# Designing a nanobody against Hfq

The target is the bacterial RNA-binding protein Hfq.

Target sequence: MSGEKTQNVQDVFLNHVRKNKVPVTVFLVNGVKLQGVITWFDNFCVLLRRDGQSQLVYKHAISTVMPAAPIQLFEPAKEDASEQS

Starting nanobody, numbered sequentially along its chain: AVQLQASGGGFVQPGGSLRLSCAASGFTSSIYTIGWFRQAPGKEREFVSAIIWGSGSTYYADSVKGRFTISRDNSKNTVYLQMNSLRAEDTATYYCARLMGFLINPHFSVELFGVWGQGTQVTVSS

Backbone model:
């Protein structure tokens, strides 16, 4: 089995919000919303921190991770005016 | 500013086909998920279909499975919804929208989508 993909977009996203301590809202598949900063993750779970408390959230229970502010995951290659007038 | 433009609506008889287009502008193309929703008069917007950026995985509401096909042209940053075997109950304004977060598992509620295009009307009537 070969890993043709050398980049995992989910890992890129999760690393970005973790490294930059981006506040997120974690929407669970059951409709529950959790807020905090992701401090750790692996292939199966995410560690979410809020008010000095950490909780383990399994990825299979997560629908969407929504950052509090827009983020850029990849360095743009000199396309600084992609927004069109 | 990211903008979405839905087009391709029209009038069609039952059993007919239409292809909707959702063009994205003002956006880097590499990390977003696009969904289609529809709203009939007097009803709330309901999920129709979505395509997940990265994996290319596609999802459909039960009411459209087997009749609608969602696809993406990466070179044009455009998402398409091919609608076949149209029925009167498919009559609605169709909207495309972008997921505002990063999808981990498919669950496509309206609240998760923050960038919405203008709608395109699809009318199916004999």
């Amino acid at each position: 089995m070969s890993g043709e993909k050398t980049q995992n977009v989910q890992d890129v996203f999760l690393n970005h919000v973790r490294k930059n301590k981006v506040p997120v809202t974690v929407f669970l598949v059951n409709g529950v919303k959790l807020q905090g900063v992701i401090t750790w993750f692996d292939n199966f779970c995410v560690l979410l921190r809020r008010d000095g408390q950490s909780q383990l959230v399994y990825k299979h229970a997560i629908s969407t991770v929504m950052p509090a502010a827009p983020i850029q995951l990849f360095e743009p290659a000199k396309e600084d005016a992609s927004e069109q007038s | 500013a990211v903008q979405l433009q839905a087009s391709g609506g029209g009038f069609v008889q039952p059993g007919g086909s239409l292809r909707l287009s959702c063009a994205a502008s003002g956006f880097t193309s590499s990390i977003y998920t696009i969904g289609w929703f529809r709203q009939a008069p007097g009803k709330e917007r309901e999920f129709v279909s979505a395509i997940i950026w990265g994996s290319g995985s596609t999802y459909y509401a039960d009411s459209v499975k087997g009749r609608f096909t969602i696809s993406r042209d990466n070179s044009k940053n455009t998402v398409y919804l091919q609608m076949n075997s149209l029925r009167a109950e498919d009559t609605a304004t169709y909207y495309c929208a972008r997921l505002m977060g990063f999808l981990i598992n498919p669950h496509f509620s309206v609240e998760l989508f923050g960038v919405w295009g203008q709608g395109t009307q699809v009318t199916v009537s004999s």

Every structure and outcome here reflects a computed view of the interface, not a laboratory measurement.

## The middle of CDR3 and the CDR1 periphery

The first variant, I104L in CDR3, is predicted to leave binding about the same. Binder I104 rests against Hfq Q10, K59, I62 and V65 and forms a backbone hydrogen bond with Hfq S63. Leucine keeps everything except the V65 contact, suggesting that the site tolerates either branching pattern. The starting design remains the template, the best design so far, on which each new variant is built.

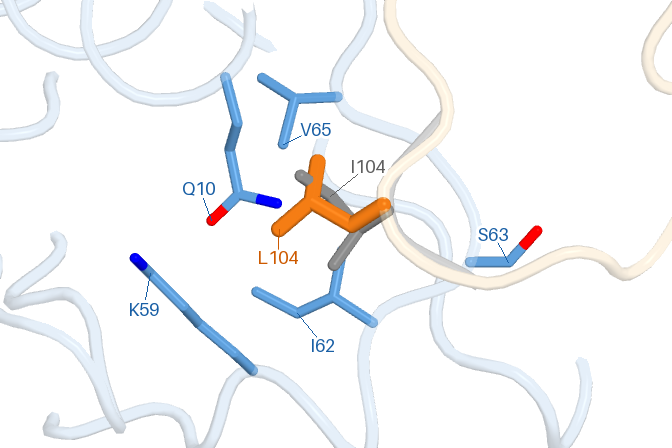
I104L with Hfq Q10, K59, I62, S63 and V65, showing the old side chain in gray, the new one in orange and target residues in blue. Dashes in these pictures mark polar contacts in a single prediction; a bond that most other predictions lack is treated as absent in the text.

G26Y, in CDR1, has a neutral predicted effect. Neither glycine nor the much larger tyrosine makes a steady contact with Hfq. Elsewhere, binder E111 gains a contact with Hfq F27, while binder W53 and M100 lose theirs with Hfq V9 and M66. The edit is not kept.

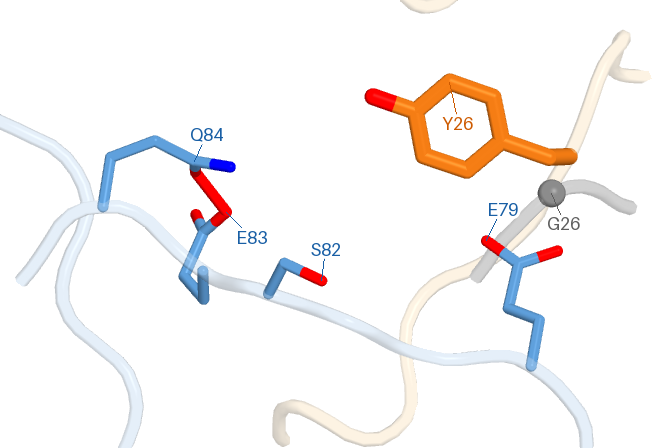
G26Y with Hfq E79, S82, E83 and Q84.

Back in CDR3, N105I is predicted to destabilize the complex severely. The asparagine side chain hydrogen-bonds to the backbone of Hfq K59 and I62 and lies against H60, while its own backbone pairs with Hfq I62 and S63. Isoleucine has no amide to make the side-chain bonds, which may explain why the nanobody can no longer be placed reliably. The template keeps N105.

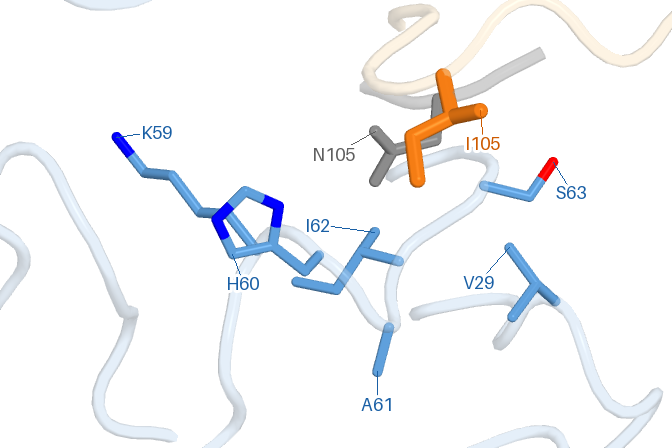
N105I beside Hfq K59, H60, I62 and S63.

## CDR3 along the Hfq strands

The CDR3 pair N105G/L112A gives a predicted loss and is set aside. Glycine removes the amide that reaches the Hfq backbone and makes the loop more flexible, while alanine shortens a side chain that meets Hfq F27. The modelled binding mode becomes uncertain, and this variant alone cannot show which edit is responsible.

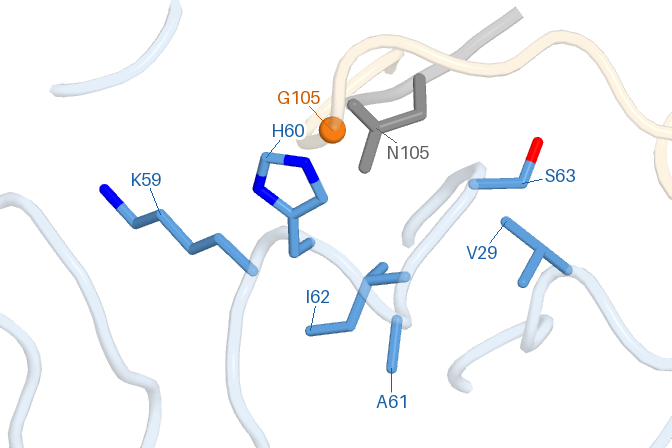
N105G beside Hfq K59, H60, I62 and S63.

On its own, L112A is predicted to improve binding. Alanine retains the contact with Hfq F27 and adds one with T64, both strand residues, and binder E111 now meets F27 too. A smaller side chain may let the loop settle closer to the strands. The result also points to N105G as the cause of the preceding loss. L112A enters the template.

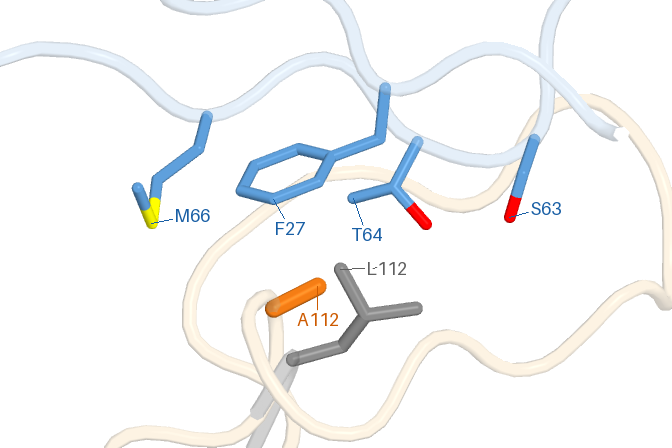
L112A with Hfq F27, S63, T64 and M66.

The predicted effect of L99W, near the start of CDR3, is strongly negative. Leucine sits against Hfq T64, whereas with tryptophan no dependable arrangement of the complex emerges. The indole ring is plausibly too bulky for this space or for the shape of the loop, and L99 stays.

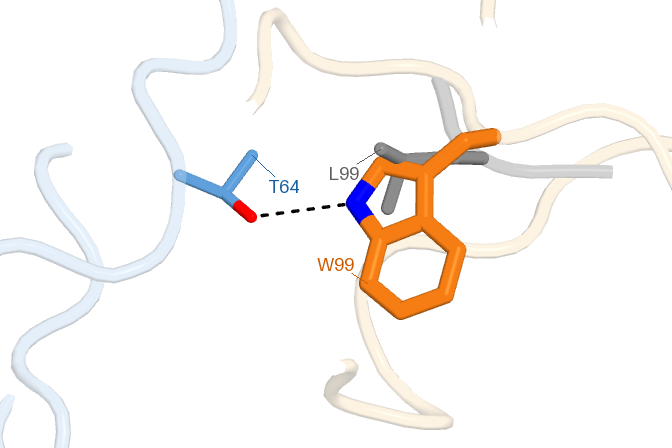
L99W next to Hfq T64.

N105G/A112I brings a large predicted loss. It removes the side-chain hydrogen bonds to Hfq K59 and I62 and puts a branched residue where alanine fits against Hfq F27 and T64. The nanobody's placement becomes uncertain. Earlier variants make both edits suspect, although their shares cannot be separated, and neither is kept.

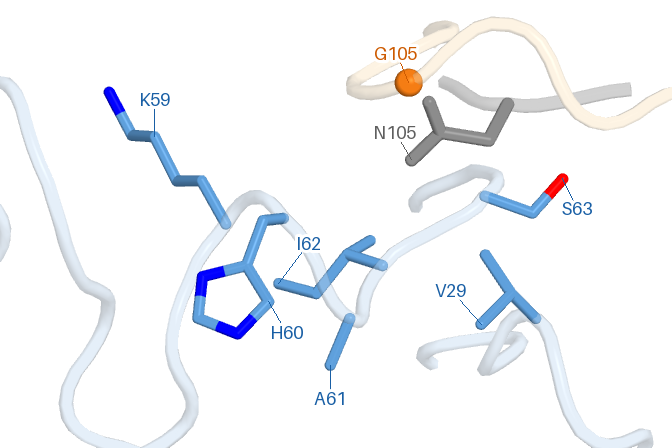
The N105G edit of N105G/A112I, with Hfq K59, H60, I62 and S63.

T28A/H107V, which combines edits in CDR1 and CDR3, is expected to help. Binder position 28 has no steady target contact before or after. In the template, H107 lies against Hfq V29 and S63 and hydrogen-bonds to the V29 backbone. Valine gives up that bond and the S63 packing, but keeps the V29 contact and the bond from its own backbone to S63. A compact nonpolar group may suit V29 better, though neither edit is tested alone. Both join the template.

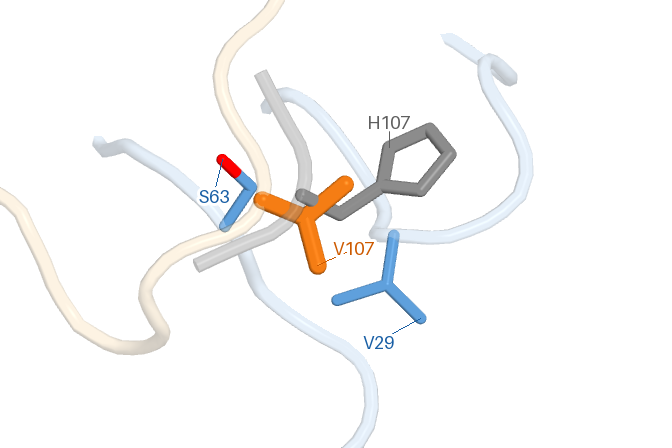
H107V with Hfq V29 and S63.

At the same CDR3 position, V107N is predicted to impair binding sharply. A polar amide replaces the hydrocarbon touching Hfq V29, and the modelled complex loses its defined arrangement. Asparagine probably pays a cost for shedding water here without recovering the hydrogen bond that histidine makes. V107 is retained.

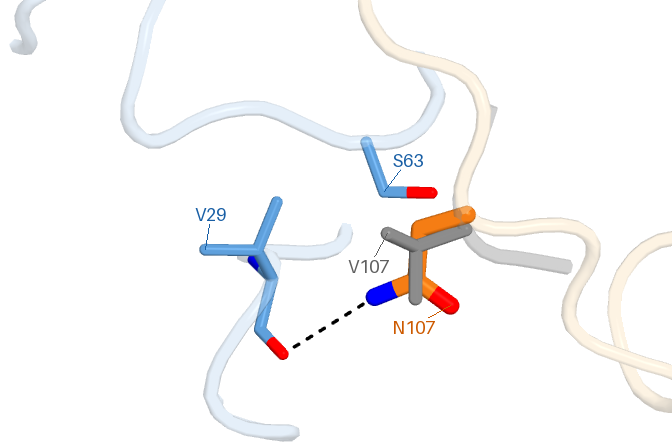
V107N with Hfq V29 and S63.

## CDR2 and the start of CDR3

W53M/F102K is expected to hurt greatly. In the current template, W53 of CDR2 touches Hfq E75, while F102 of CDR3 nestles against the Hfq helix residues V9, Q10 and F13 and pairs its backbone with Hfq V65. The variant has no reliable placement and is dropped. A charged lysine on that largely nonpolar patch is a likely cause, but W53M may contribute.

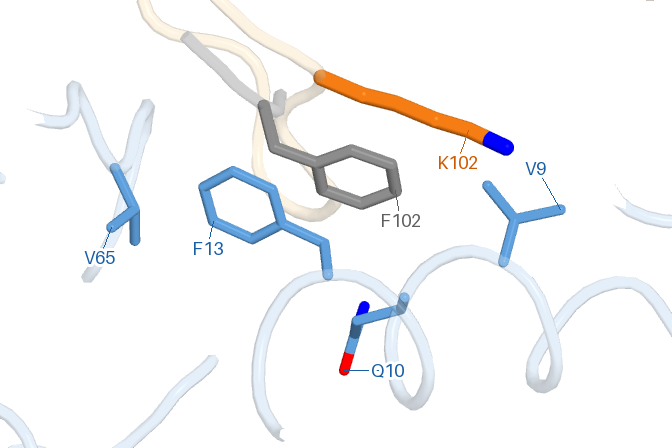
F102K with Hfq V9, Q10, F13 and V65, the variant superimposed on the template's pose.

For G54D/M100F, the predicted effect is negative. Position 54 in CDR2 makes no steady contact as either glycine or aspartate. Binder M100 leans on Hfq M66, and phenylalanine keeps that contact while also reaching Hfq A69 and P70. These contacts do not explain the loss, a reminder that touching more of the target need not help. The template is unchanged.

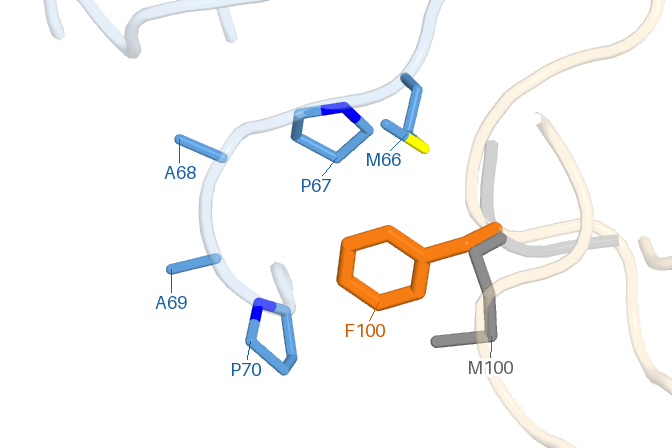
M100F with Hfq M66, A69 and P70.

L99V/G101P is predicted to destabilize the complex greatly. Valine shortens the side chain that meets Hfq T64, and proline replaces a glycine that skims Hfq T64 through P67. Proline restricts the backbone and might disturb the pairing of neighboring binder F102, but the variant's geometry is too uncertain to confirm this. Both edits are discarded.

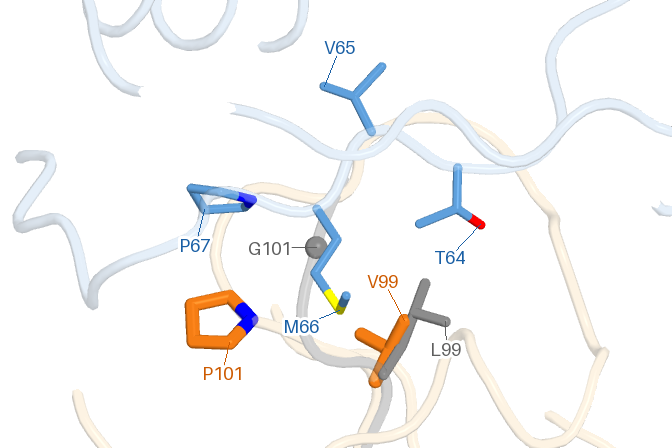
L99V/G101P with Hfq T64 through P67, the variant superimposed on the template's pose.

W53A yields a predicted gain. The tryptophan contacts E75 in the C-terminal region of Hfq, whereas alanine has no steady target partner, so no new contact accounts for the result. Perhaps removing a bulky group from CDR2 lets CDR3 sit more comfortably. This variant becomes the template.

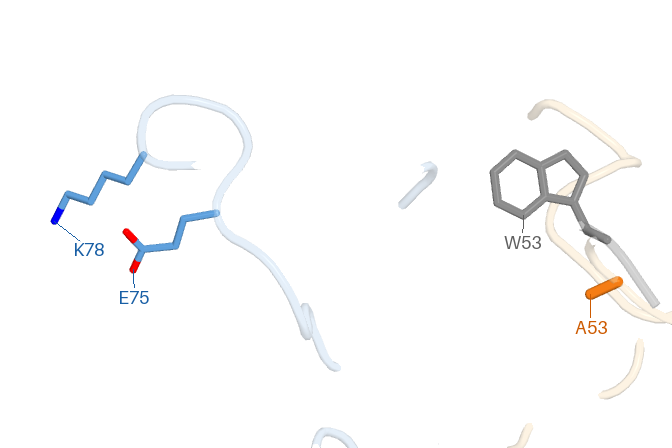
W53A with Hfq E75 and K78.

## The two flanks of CDR3

S109V/E111D is predicted to stabilize the complex. Binder S109 only grazes Hfq F27, while valine brushes Hfq F27, L28, V29 and S63. Aspartate at binder position 111 keeps the F27 contact and adds Hfq K33, and the nanobody shifts on the target. Extra nonpolar surface and a carboxylate near a lysine are both plausible benefits, so neither edit takes sole credit. Both are carried forward.

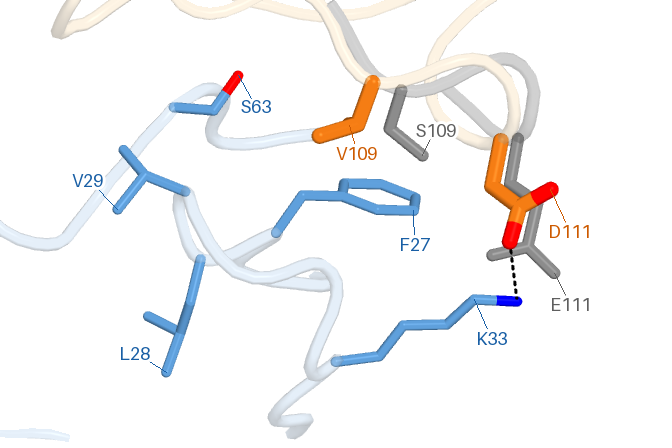
S109V/E111D with Hfq F27, L28, V29, K33 and S63.

With L99D/F102V, the predicted loss is large. Aspartate makes only glancing contact with Hfq T64, where leucine fits closely. Valine keeps Hfq Q10, F13 and the backbone bond to V65, but no longer reaches V9. As the nanobody shifts, binder M100 loses Hfq M66 and binder N105 gains a hydrogen bond to the Hfq H60 backbone. The lost nonpolar packing appears to outweigh that bond, and the template stands.

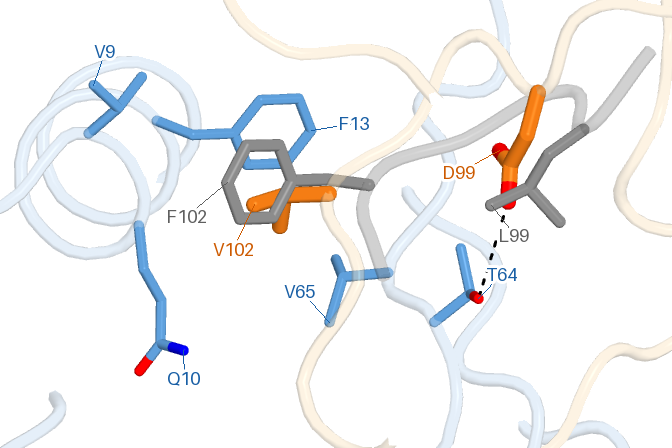
L99D/F102V with Hfq V9, Q10, F13, T64 and V65.

L103N/V107M is predicted to impair binding severely. Binder position 103 remains in light contact with Hfq S63 and T64 and now grazes Q10, while methionine preserves valine's interactions with Hfq V29 and S63. The nanobody moves, bringing its A28 against Hfq P76 and letting its N105 bond to the Hfq H60 backbone. The contacts offer no clear explanation, though an altered loop shape is possible. Neither edit is adopted.

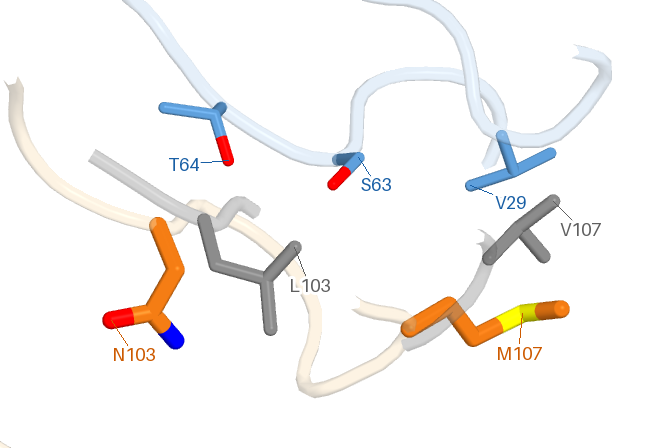
L103N/V107M with Hfq V29, S63 and T64.

F108H/A112N has a strongly negative predicted effect. Binder F108 has only slight contact with Hfq S63, so its ring may serve mainly to support the loop. Asparagine places a larger, polar group where A112 fits against Hfq F27 and T64. Either edit could explain why the nanobody no longer has a well-defined position, and the template keeps both of its residues.

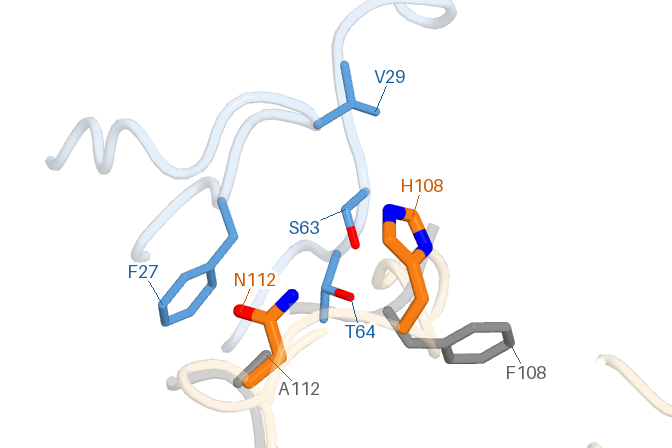
F108H/A112N with Hfq F27, V29, S63 and T64, the variant superimposed on the template's pose.

L99S/D111L is expected to hurt badly. Serine scarcely reaches Hfq T64, and leucine at binder position 111 keeps Hfq F27 but loses K33, along with any charge attraction. Binder M100 also loses Hfq M66, as it does in the variant containing L99D, hinting that L99 helps position its neighbor. New contacts from binder I31 to Hfq I71 and L73 apparently do not compensate, and the edits are not kept.

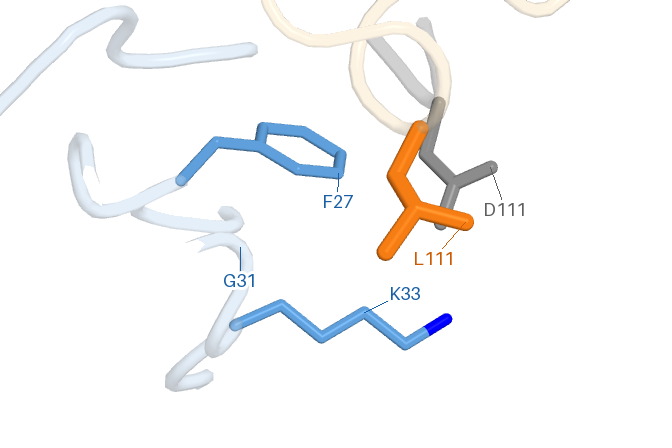
D111L with Hfq F27, G31 and K33.

## What Hfq wants from a binder

The best design carries T28A/W53A/H107V/S109V/E111D/L112A. It shows a large predicted gain over the starting nanobody, and its interface is modelled with confidence.

Final sequence: AVQLQASGGGFVQPGGSLRLSCAASGFASSIYTIGWFRQAPGKEREFVSAIIAGSGSTYYADSVKGRFTISRDNSKNTVYLQMNSLRAEDTATYYCARLMGFLINPVFVVDAFGVWGQGTQVTVSS

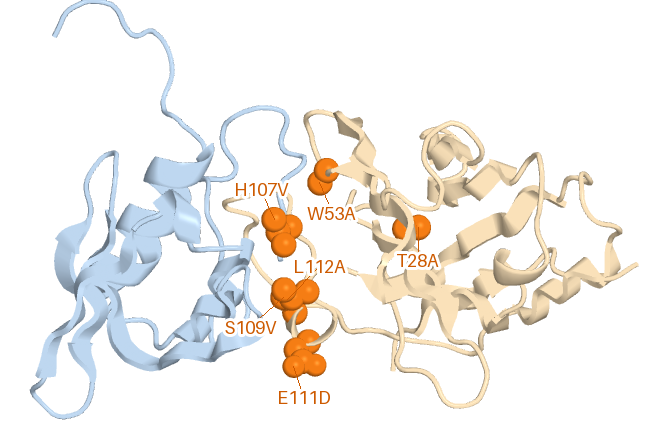
The whole final complex, with Hfq in pale blue, the nanobody in pale orange and side chains that differ from the start as orange spheres.

The predictions favor an interface carried by CDR3, with binder F102, I104 and N105 pairing their backbones with the Hfq segment from I62 to V65. Position 105 does best as asparagine, whose amide also bonds to the backbone of Hfq K59 and I62. Nonpolar binder side chains flank this pairing: an aromatic F102 against the helix bearing Hfq V9, Q10 and F13, isoleucine or leucine at 104, L99 against Hfq T64, and M100 against Hfq M66.

Around Hfq F27 and V29, the predictions favor compact binder residues. Alanine at 112 helps by itself, while valines at 107 and 109 and an aspartate at 111, near Hfq K33, each arrive as part of a favorable pair. In CDR2, alanine is preferred to tryptophan at 53.

The clearest things to avoid in the binder are removing the N105 amide, putting tryptophan at 99 and placing asparagine at 107. Paired edits also caution against shorter or polar residues at 99, proline at 101, loss of the ring at 102 and larger side chains at 112. Extra contacts with the C-terminal region of Hfq accompany no predicted gain, so the favored binder is one that keeps its loop closely fitted to the strands and the adjoining helix.